The starting design is a nanobody set against a largely helical surface of the TPR repeat-containing protein associated with Hsp90, from Saccharomyces cerevisiae.

Target sequence: SQFEKQKEQGNSLFKQGLYREAVHCYDQLITAQPQNPVGYSNKAMALIKLGEYTQAIQMCQQGLRYTSTAEHVAIRSKLQYRLELAQGAVGSVQIPVVEVDELPEGYDRS

Starting nanobody: EVKLVESGGGLVQPGGSLRLSCAASGFTVSRYFMAWYRQTPGKQRDLVADISRRGSANYGDSVKGRFTISRDNTKNTVYLQMNSLKPEDTAVYYCTAQDAPAFDNGDADVSWGQGTQVTVSS

Modelled complex:
């Protein structure tokens, strides 16, 4: 089917490290089947690879809405892992600007 | 080998409470995505609650606010506390575990318990 061909094309681009191109293919999956969690899951992983964590969080949250039955337990687990990975990364990067002048003595950026 | 054993089901009146247990062997529950699903005859298994390896819990809309999933790593057990039970909660409740590698789009084995019956009737 066209859906499967676009999924395979996106996955091939992903394997080549062409993550932005893979995102484009995965967007087409979401457009074709907006209630299928596969497009959201694959796009989230590509966005994580691109460092676009806020968008990855949004994709995971949307994809999780379509994983309420047992046939989707594996993809639900993947979406939850990817959600938590992206949320952790946003938390370490998105520091409020309330205290911007000085770092505490002994500050460790990791 | 991976094994899941559910317990704690039974007959309870509307408004009552039950606590289900899922005792795990062959793996460590803190390493896995753990979930409860339920099934009525003729229907597929529907999500009730899940808990991530980091302890983040999610719930199906029909049980949100009434059920709580939790994990005890020292007993290698996952729990489902069910409060304010309704007749529509009557089902067989199944525990499941999923190891989901970060980069693999391939299917992982899904482990299911044998289920425990919950019946809510007046």
């Amino acid at each position: 089917s066209q859906f499967e061909k676009q999924k395979e094309q996106g996955n091939s681009l992903f394997k080549q490290g062409l993550y932005r191109e893979a995102v484009h293919c995965y967007d087409q999956l979401i457009t074709a089947q907006p209630q299928n969690p596969v497009g959201y899951s694959n796009k989230a992983m590509a966005l994580i690879k691109l460092g676009e964590y806020t968008q990855a969080i949004q994709m995971c949250q949307q994809g999780l809405r379509y994983t309420s039955t047992a046939e989707h337990v594996a993809i639900r687990s993947k979406l939850q892992y990817r959600l938590e990975l992206a949320q952790g990364a946003v938390g370490s990067v998105q520091i409020p600007v309330v205290e911007v002048d000085e770092l505490p003595e002994g500050y460790d950026r990791s | 080998e991976v094994k899941l054993v559910e317990s704690g089901g039974g007959l309870v009146q509307p408004g009552g409470s039950l606590r289900l247990s899922c005792a795990a062997s062959g793996f460590t529950v803190s390493r896995y995505f753990m979930a409860w699903y339920r099934q009525t005859p003729g229907k597929q298994r529907d999500l009730v609650a899940d808990i991530s390896r980091r302890g983040s819990a999610n719930y199906g809309d029909s049980v949100k606010g009434r059920f709580t999933i939790s994990r005890d790593n020292t007993k290698n057990t996952v729990y489902l506390q069910m409060n304010s039970l309704k007749p529509e909660d009557t089902a067989v409740y199944y525990c499941t575990a999923q190891d989901a590698p970060a980069f693999d789009n391939g299917d992982a084995d899904v482990s299911w318990g044998q289920g425990t019956q919950v019946t809510v009737s007046s």

All interfaces here are modelled, and all effects on binding are predicted from them rather than measured. Residues are numbered sequentially along each chain, not by an antibody scheme.

The binder's framework lies along the target loop from Ser68 to Ala70. CDR1 and CDR2 face the following helix, where binder Phe33 rests against target Arg76, Ser77 and Gln80. CDR3 reaches target Met45, Lys78, Tyr81 and Arg82. Each trial modifies the reference, the best design so far, and is compared with it.

## Trial 1: position 58

What does Asn58→Leu do in CDR2? The predicted effect is strongly negative. Asparagine hydrogen-bonds to target Gln80, which a leucine side chain cannot do. That loss may be responsible, but the variant cannot be placed reliably on the target.

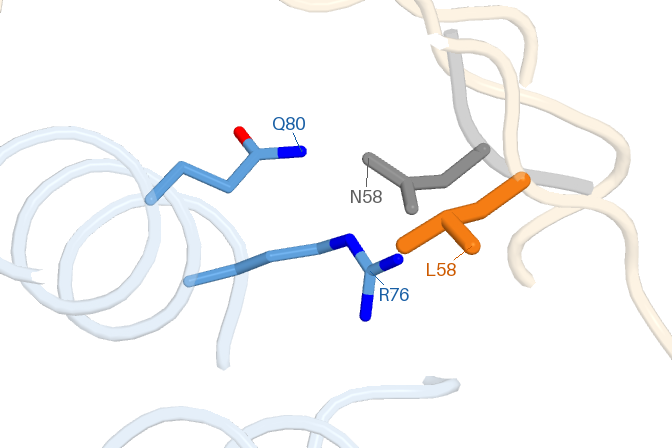
Asn58→Leu, with the old side chain gray, the new one orange, and target Arg76 and Gln80 blue. Throughout, dashed lines are the polar contacts of just the one model drawn; only those that persist from model to model count as bonds in the text.

## Trial 2: position 103

How does Phe103→Arg fare in CDR3? Predicted binding is about the same. Phenylalanine lies against target Met45, whereas arginine finds no lasting partner. The binder shifts and its Asp50 gains a hydrogen bond to target Gln80, possibly compensating.

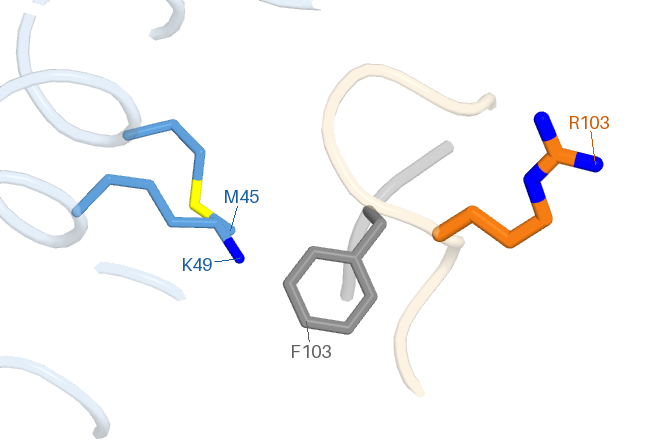
Phe103→Arg with target Met45 and Lys49.

## Trial 3: position 54

Does Arg54→Ala matter in CDR2? The predicted effect is neutral. Arginine leans on target Glu84 and hydrogen-bonds to its backbone, while alanine only grazes it, so these contacts appear dispensable.

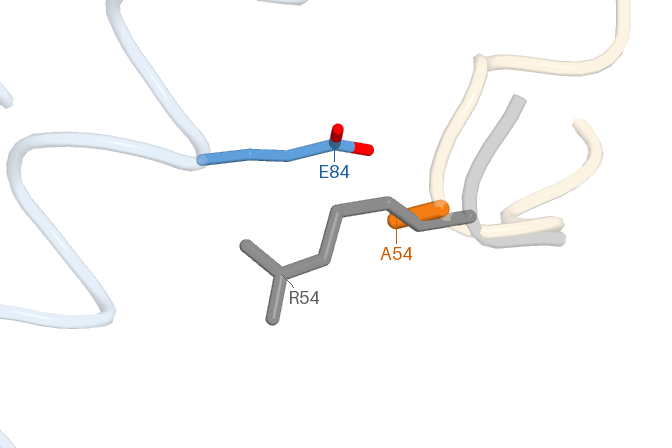
Arg54→Ala with target Glu84.

## Trial 4: positions 50, 100, 104 and 105

What follows from Asp50→Tyr, Ala100→Trp, Asp104→Trp and Asn105→Ile? This is expected to be a much weaker binder. Bulky groups replace a CDR2 salt bridge to target Arg76 and CDR3 residues facing target Lys78, Tyr81 and Arg82. No dependable arrangement emerges, and no single replacement can be blamed.

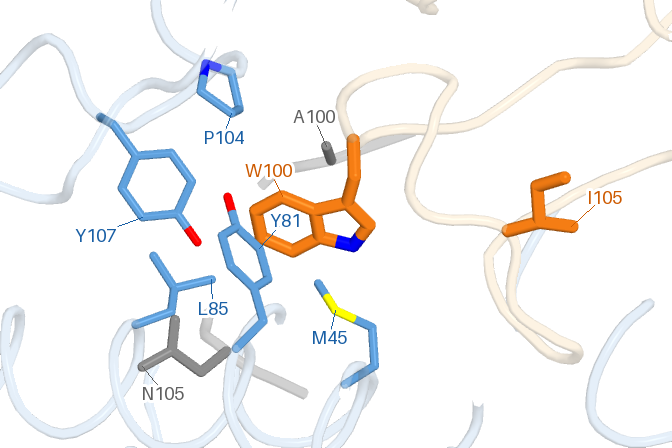
Ala100→Trp and Asn105→Ile, the old binder overlaid on the new pose, with target Met45, Tyr81 and Leu85.

## Trial 5: position 56

What about Ser56→Thr in CDR2? Expected binding hardly changes. Serine skims target Gln80 and Glu84, and threonine hydrogen-bonds to Glu84. The bond may add little because both partners could otherwise bond to water.

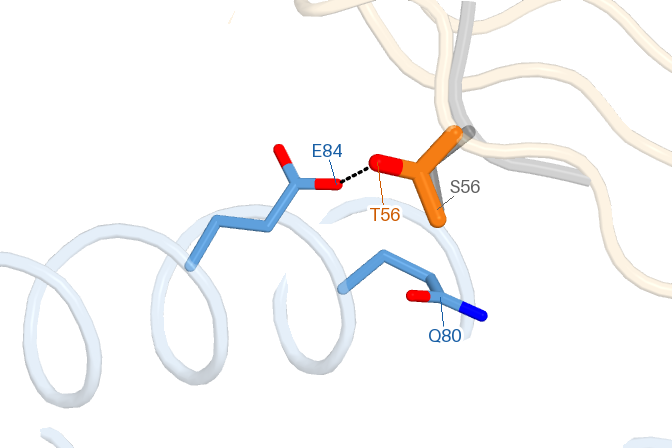
Ser56→Thr with target Gln80 and Glu84.

## Trial 6: positions 33, 54, 103 and 105

How do Phe33→Tyr, Arg54→Ala, Phe103→Arg and Asn105→Leu combine? Their predicted effect is neutral. Binder Tyr33 adds a hydrogen bond to target Arg76, and binder Leu105 settles against target Asn11, Phe14, Asn42 and Met45. Meanwhile, position 54 loses its bond to target Glu84 and position 103 leaves target Met45. Gains and losses may cancel.

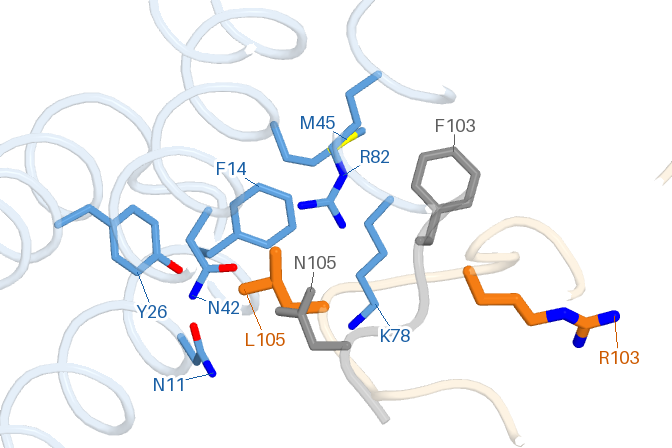
Asn105→Leu and Phe103→Arg with target Asn11, Phe14, Asn42 and Met45.

## Trial 7: position 105

What does Asn105→Leu do alone? The variant is expected to be a much stronger binder and becomes the reference. Asparagine hydrogen-bonds to target Arg82 and, through its backbone, to target Lys78. Leucine instead nestles among target Asn11, Phe14, Lys15 and Met45. Nearby, binder Ala102 gains contact with target Tyr81 and Arg82, and binder Phe103 with target Ile48.

Burying leucine against the target's nonpolar phenylalanine and methionine probably drives the gain, which the accompanying replacements in trial 6 apparently offset.

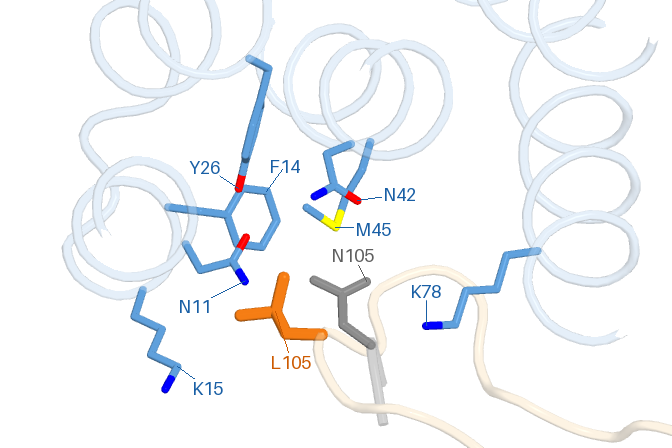
Asn105→Leu with target Asn11, Phe14, Lys15 and Met45.

## Trial 8: positions 100 and 104

How does CDR3 respond to Ala100→Leu with Asp104→Gly? The predicted effect is strongly negative. Position 100 moves from target Lys78 to target Tyr81, Asp101 and Glu102. Glycine keeps backbone bonds to target Lys78 and Arg82 but lacks aspartate's salt bridge to Lys78. Binder Arg53 and Ala102 both lose target Tyr81, suggesting a costly rearrangement.

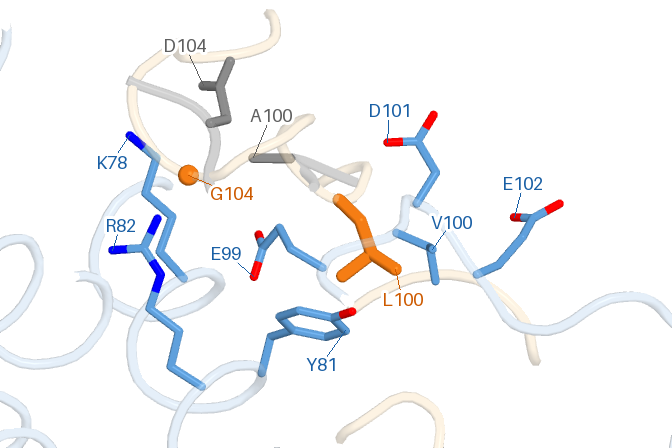
Asp104→Gly and Ala100→Leu with target Lys78, Tyr81, Arg82 and Glu99 to Glu102.

## Trial 9: position 100

And Ala100→Leu by itself? A weaker binder is expected. Alanine touches target Lys78, and leucine adds target Ala74 and Ser77. However, binder Val110 loses target Ala74 and binder Trp112 loses target Val73, so the branched side chain may disturb neighbouring packing.

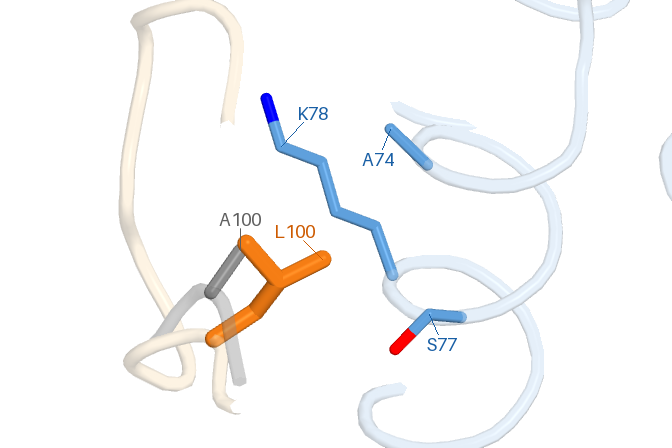
Ala100→Leu with target Ala74, Ser77 and Lys78.

## Trial 10: position 52

What comes of Ser52→His in CDR2? The predicted effect is negative. Histidine hydrogen-bonds to target Glu84, as serine does, and also presses against target Gln80 and Glu84 and bonds to the backbone of target Gln80 and Tyr81. These added contacts do not explain the decline.

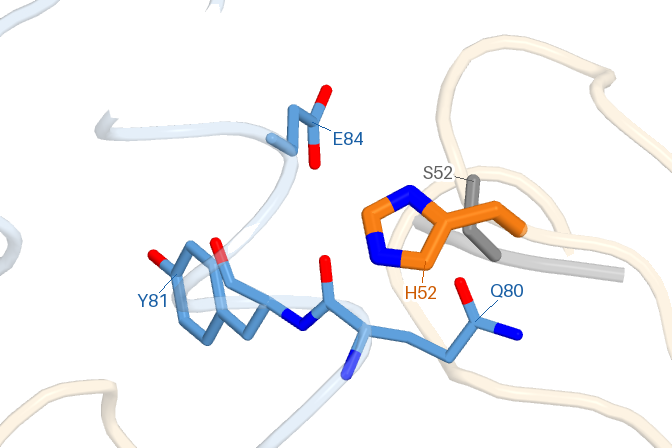
Ser52→His with target Gln80, Tyr81 and Glu84.

## Trial 11: positions 33, 50, 106 and 108

Where do Phe33→Trp, Asp50→Tyr, Gly106→Asp and Ala108→Thr lead? The design is expected to be a far weaker binder, and its placement is uncertain. Two residues facing target Arg76 grow, one losing its charge, and the glycine whose backbone bonds to target Lys78 acquires a side chain. Any of the replacements could contribute.

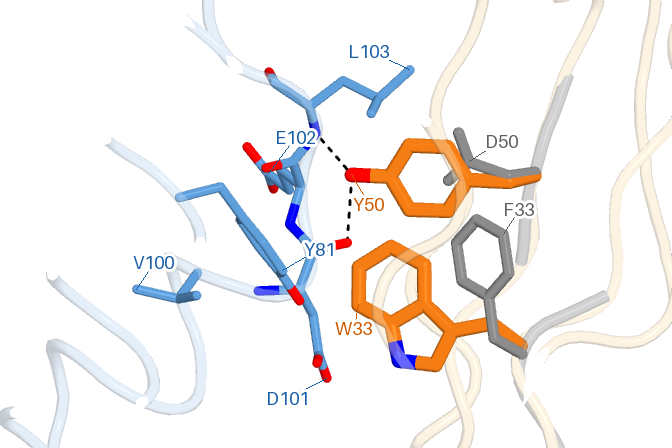
Phe33→Trp and Asp50→Tyr, the old binder overlaid on the new pose, with target Tyr81 and Val100 to Leu103.

## Trial 12: position 50

What difference does Asp50→Gln make in CDR2? Its predicted effect is strongly negative. Aspartate forms a salt bridge with target Arg76. Neutral glutamine still touches that arginine and hydrogen-bonds to target Ser77, but binder Phe33 loses its contact with target Arg76. The charge pair seems to anchor this region, consistent with both designs containing Asp50→Tyr.

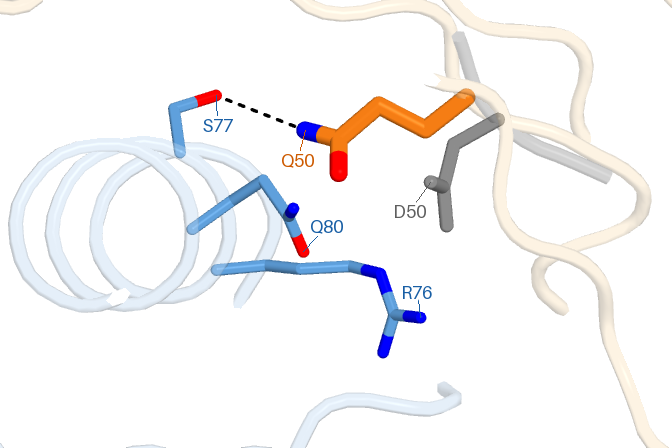
Asp50→Gln with target Arg76, Ser77 and Gln80.

## Trial 13: positions 50, 53, 96 and 102

What happens with Asp50→Tyr, Arg53→Met, Thr96→Trp and Ala102→Phe? A much weaker binder is expected. The set alters two residues touching target Tyr81 and enlarges one beside target Val73. Losing the salt bridge to target Arg76 may be explanation enough, though the model is too uncertain to show new contacts.

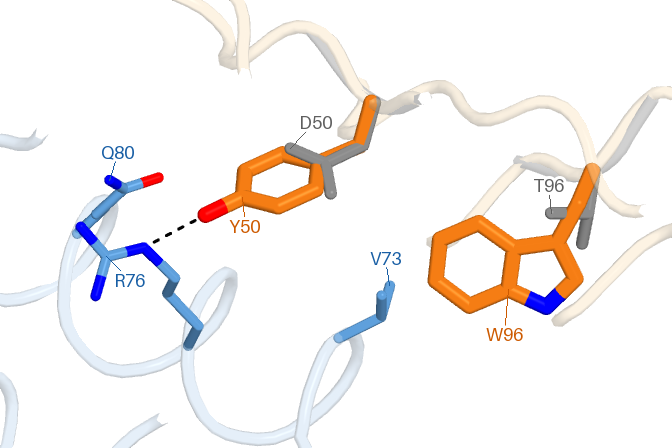
Asp50→Tyr and Thr96→Trp, the old binder overlaid on the new pose, with target Val73, Arg76 and Gln80.

## Trial 14: positions 98 and 104

How does Gln98→Val pair with Asp104→Gly in CDR3? The predicted effect is positive, and both enter the reference. Glutamine lies against target Ala74 and Ser77, while valine meets target Val73 and Ser77. Glycine gives up aspartate's contacts with target Lys78 but keeps a backbone bond to target Arg82.

Nonpolar contact between the valines or a more flexible loop may help, but neither replacement is tested alone. The salt bridge to target Lys78 appears nonessential here.

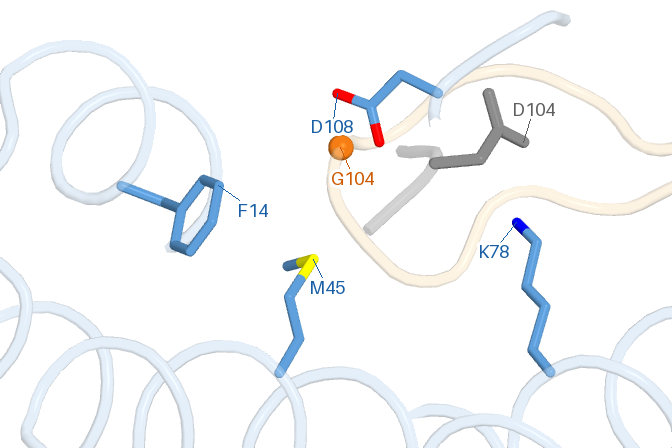
Asp104→Gly with target Phe14, Met45, Lys78 and Asp108.

## Trial 15: positions 31 and 100

What do Arg31→Thr and Ala100→Leu bring? The result is expected to be a weaker binder. Neither residue at CDR1 position 31 holds a target contact. Leucine keeps target Lys78 and adds Tyr81, but the binder shifts, and its Val98, Ala102 and Phe103 lose target Val73, Tyr81 and Ile48 respectively. As in trial 9, leucine seems to unsettle its neighbours.

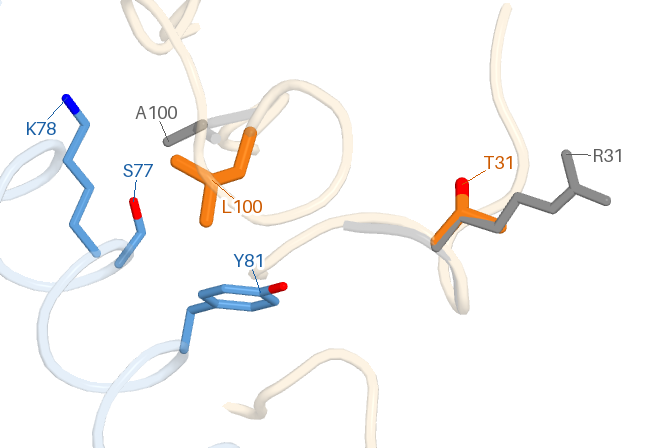
Ala100→Leu and Arg31→Thr, the old binder overlaid on the new pose, with target Ser77, Lys78 and Tyr81.

## Trial 16: positions 103 and 108

How do Phe103→Thr and Ala108→Val affect CDR3? Together, their predicted effect is negative. Phenylalanine spans target Met45, Ile48 and Lys49, whereas threonine sits against target Tyr81. Valine keeps alanine's contact with target Ala74 and adds Lys78. Leaving the ring's largely nonpolar patch is a plausible cost, though the pair does not isolate it.

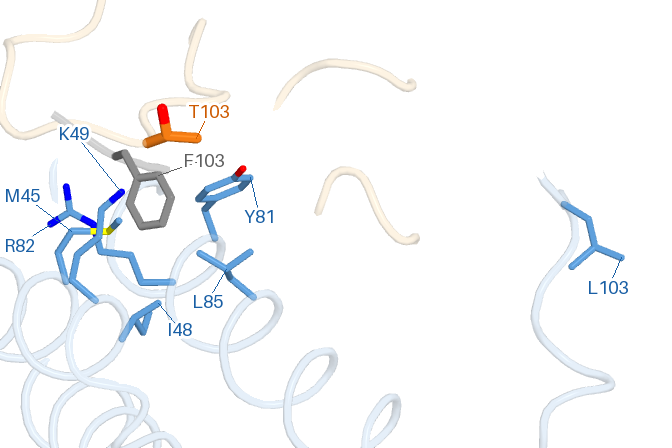
Phe103→Thr with target Met45, Ile48, Lys49 and Tyr81.

## Trial 17: positions 33, 53, 101 and 103

What results from Phe33→Tyr, Arg53→Ser, Pro101→Arg and Phe103→Arg? This is expected to be a weaker binder. Tyrosine gains a hydrogen bond to target Arg76, but position 53 leaves target Tyr81. Position 101 trades target Lys78 for a place near the like-charged target Arg109, and position 103 trades its nonpolar patch for a hydrogen bond to target Ser110. Lost packing and repulsion may both contribute.

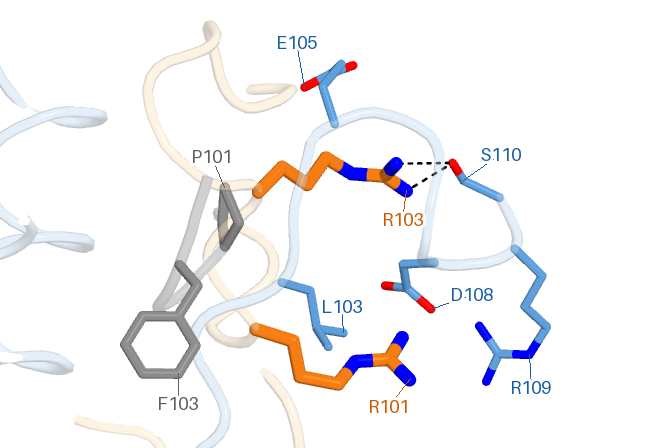
Phe103→Arg and Pro101→Arg, the old binder overlaid on the new pose, with target Asp108, Arg109 and Ser110.

## Trial 18: positions 31, 32, 54 and 57

What do Arg31→Thr, Tyr32→Arg, Arg54→Ala and Ala57→Ile do across CDR1 and CDR2? The predicted effect is slightly positive, and all four join the reference. Positions 31, 32 and 57 have no persistent target partner before or after. Position 54 largely releases target Glu84, while binder Ser56 gains a hydrogen bond to it. The contacts do not clearly explain the small gain.

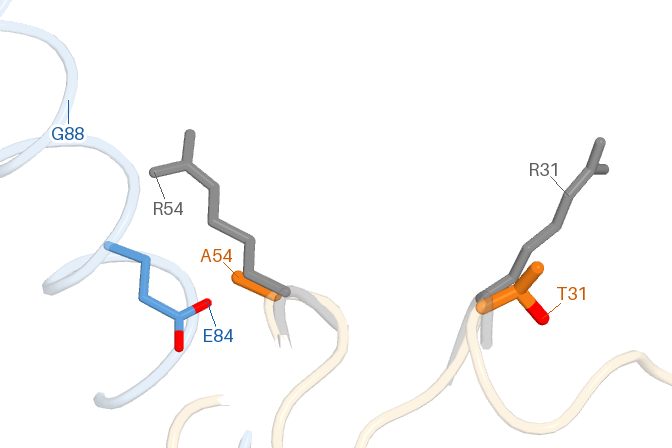
Arg54→Ala and Arg31→Thr with target Glu84 and Gly88.

## Trial 19: positions 100 and 104

How do Ala100→Gln and Gly104→Asn fare? Predicted binding is essentially unchanged, so the reference stays. Glutamine keeps alanine's contact with target Lys78. Asparagine bonds to target Lys78, Asp101 and Leu103, but binder positions 102 and 104 lose their backbone bonds to target Arg82, perhaps an even exchange.

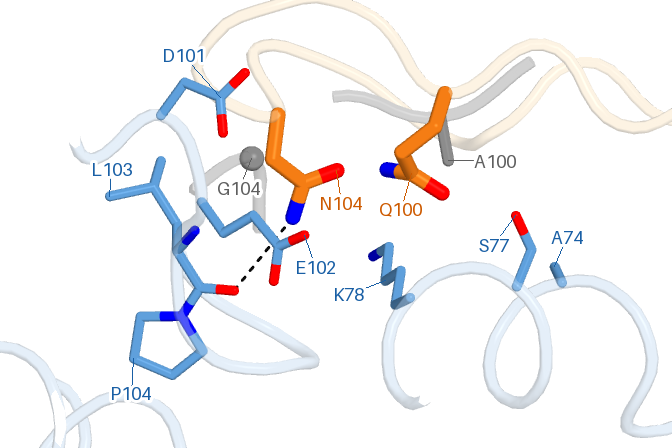
Gly104→Asn and Ala100→Gln, the old binder overlaid on the new pose, with target Lys78, Asp101, Glu102 and Leu103.

## What the predictions favor

The best design comes from trial 18 and is expected to be a much stronger binder than the start, with a confidently modelled interface. It carries Arg31→Thr, Tyr32→Arg, Arg54→Ala, Ala57→Ile, Gln98→Val, Asp104→Gly and Asn105→Leu.

Final nanobody: EVKLVESGGGLVQPGGSLRLSCAASGFTVSTRFMAWYRQTPGKQRDLVADISRAGSINYGDSVKGRFTISRDNTKNTVYLQMNSLKPEDTAVYYCTAVDAPAFGLGDADVSWGQGTQVTVSS

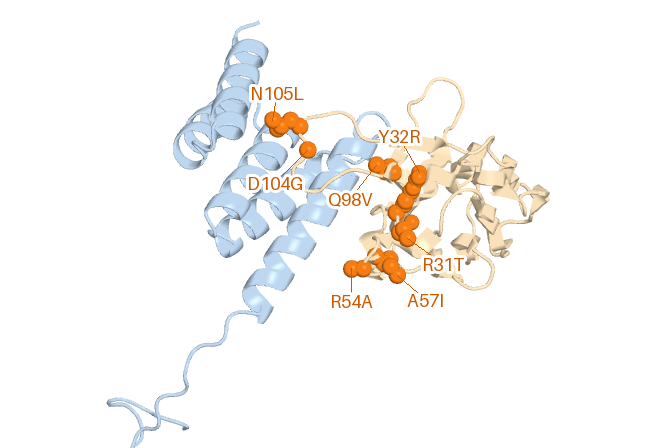
The final complex, with the target pale blue, the binder pale orange and side chains that differ from the start as orange spheres.

The predictions most clearly favor a negative charge at binder position 50, opposite target Arg76, and nonpolar leucine at binder position 105, against target Asn11, Lys15 and Met45. Single replacements also support keeping binder Asn58 as a polar partner for target Gln80, small binder Ser52 beside target Glu84, and binder Ala100 against target Lys78.

With less certainty, they favor the binder's Val98 and Gly104 as a pair, and its Phe103 against target Ile48 and Lys49 once position 105 is leucine. Binder positions 54 and 56 tolerate the replacements tried. The framework contacts with target Ser68 to Ala70 persist in the final design but are not tested directly.

The binder changes to avoid are removing the charge at position 50, leucine at 58 or 100, and histidine at 52. Extra contacts alone do not ensure stronger predicted binding, especially when they displace existing packing.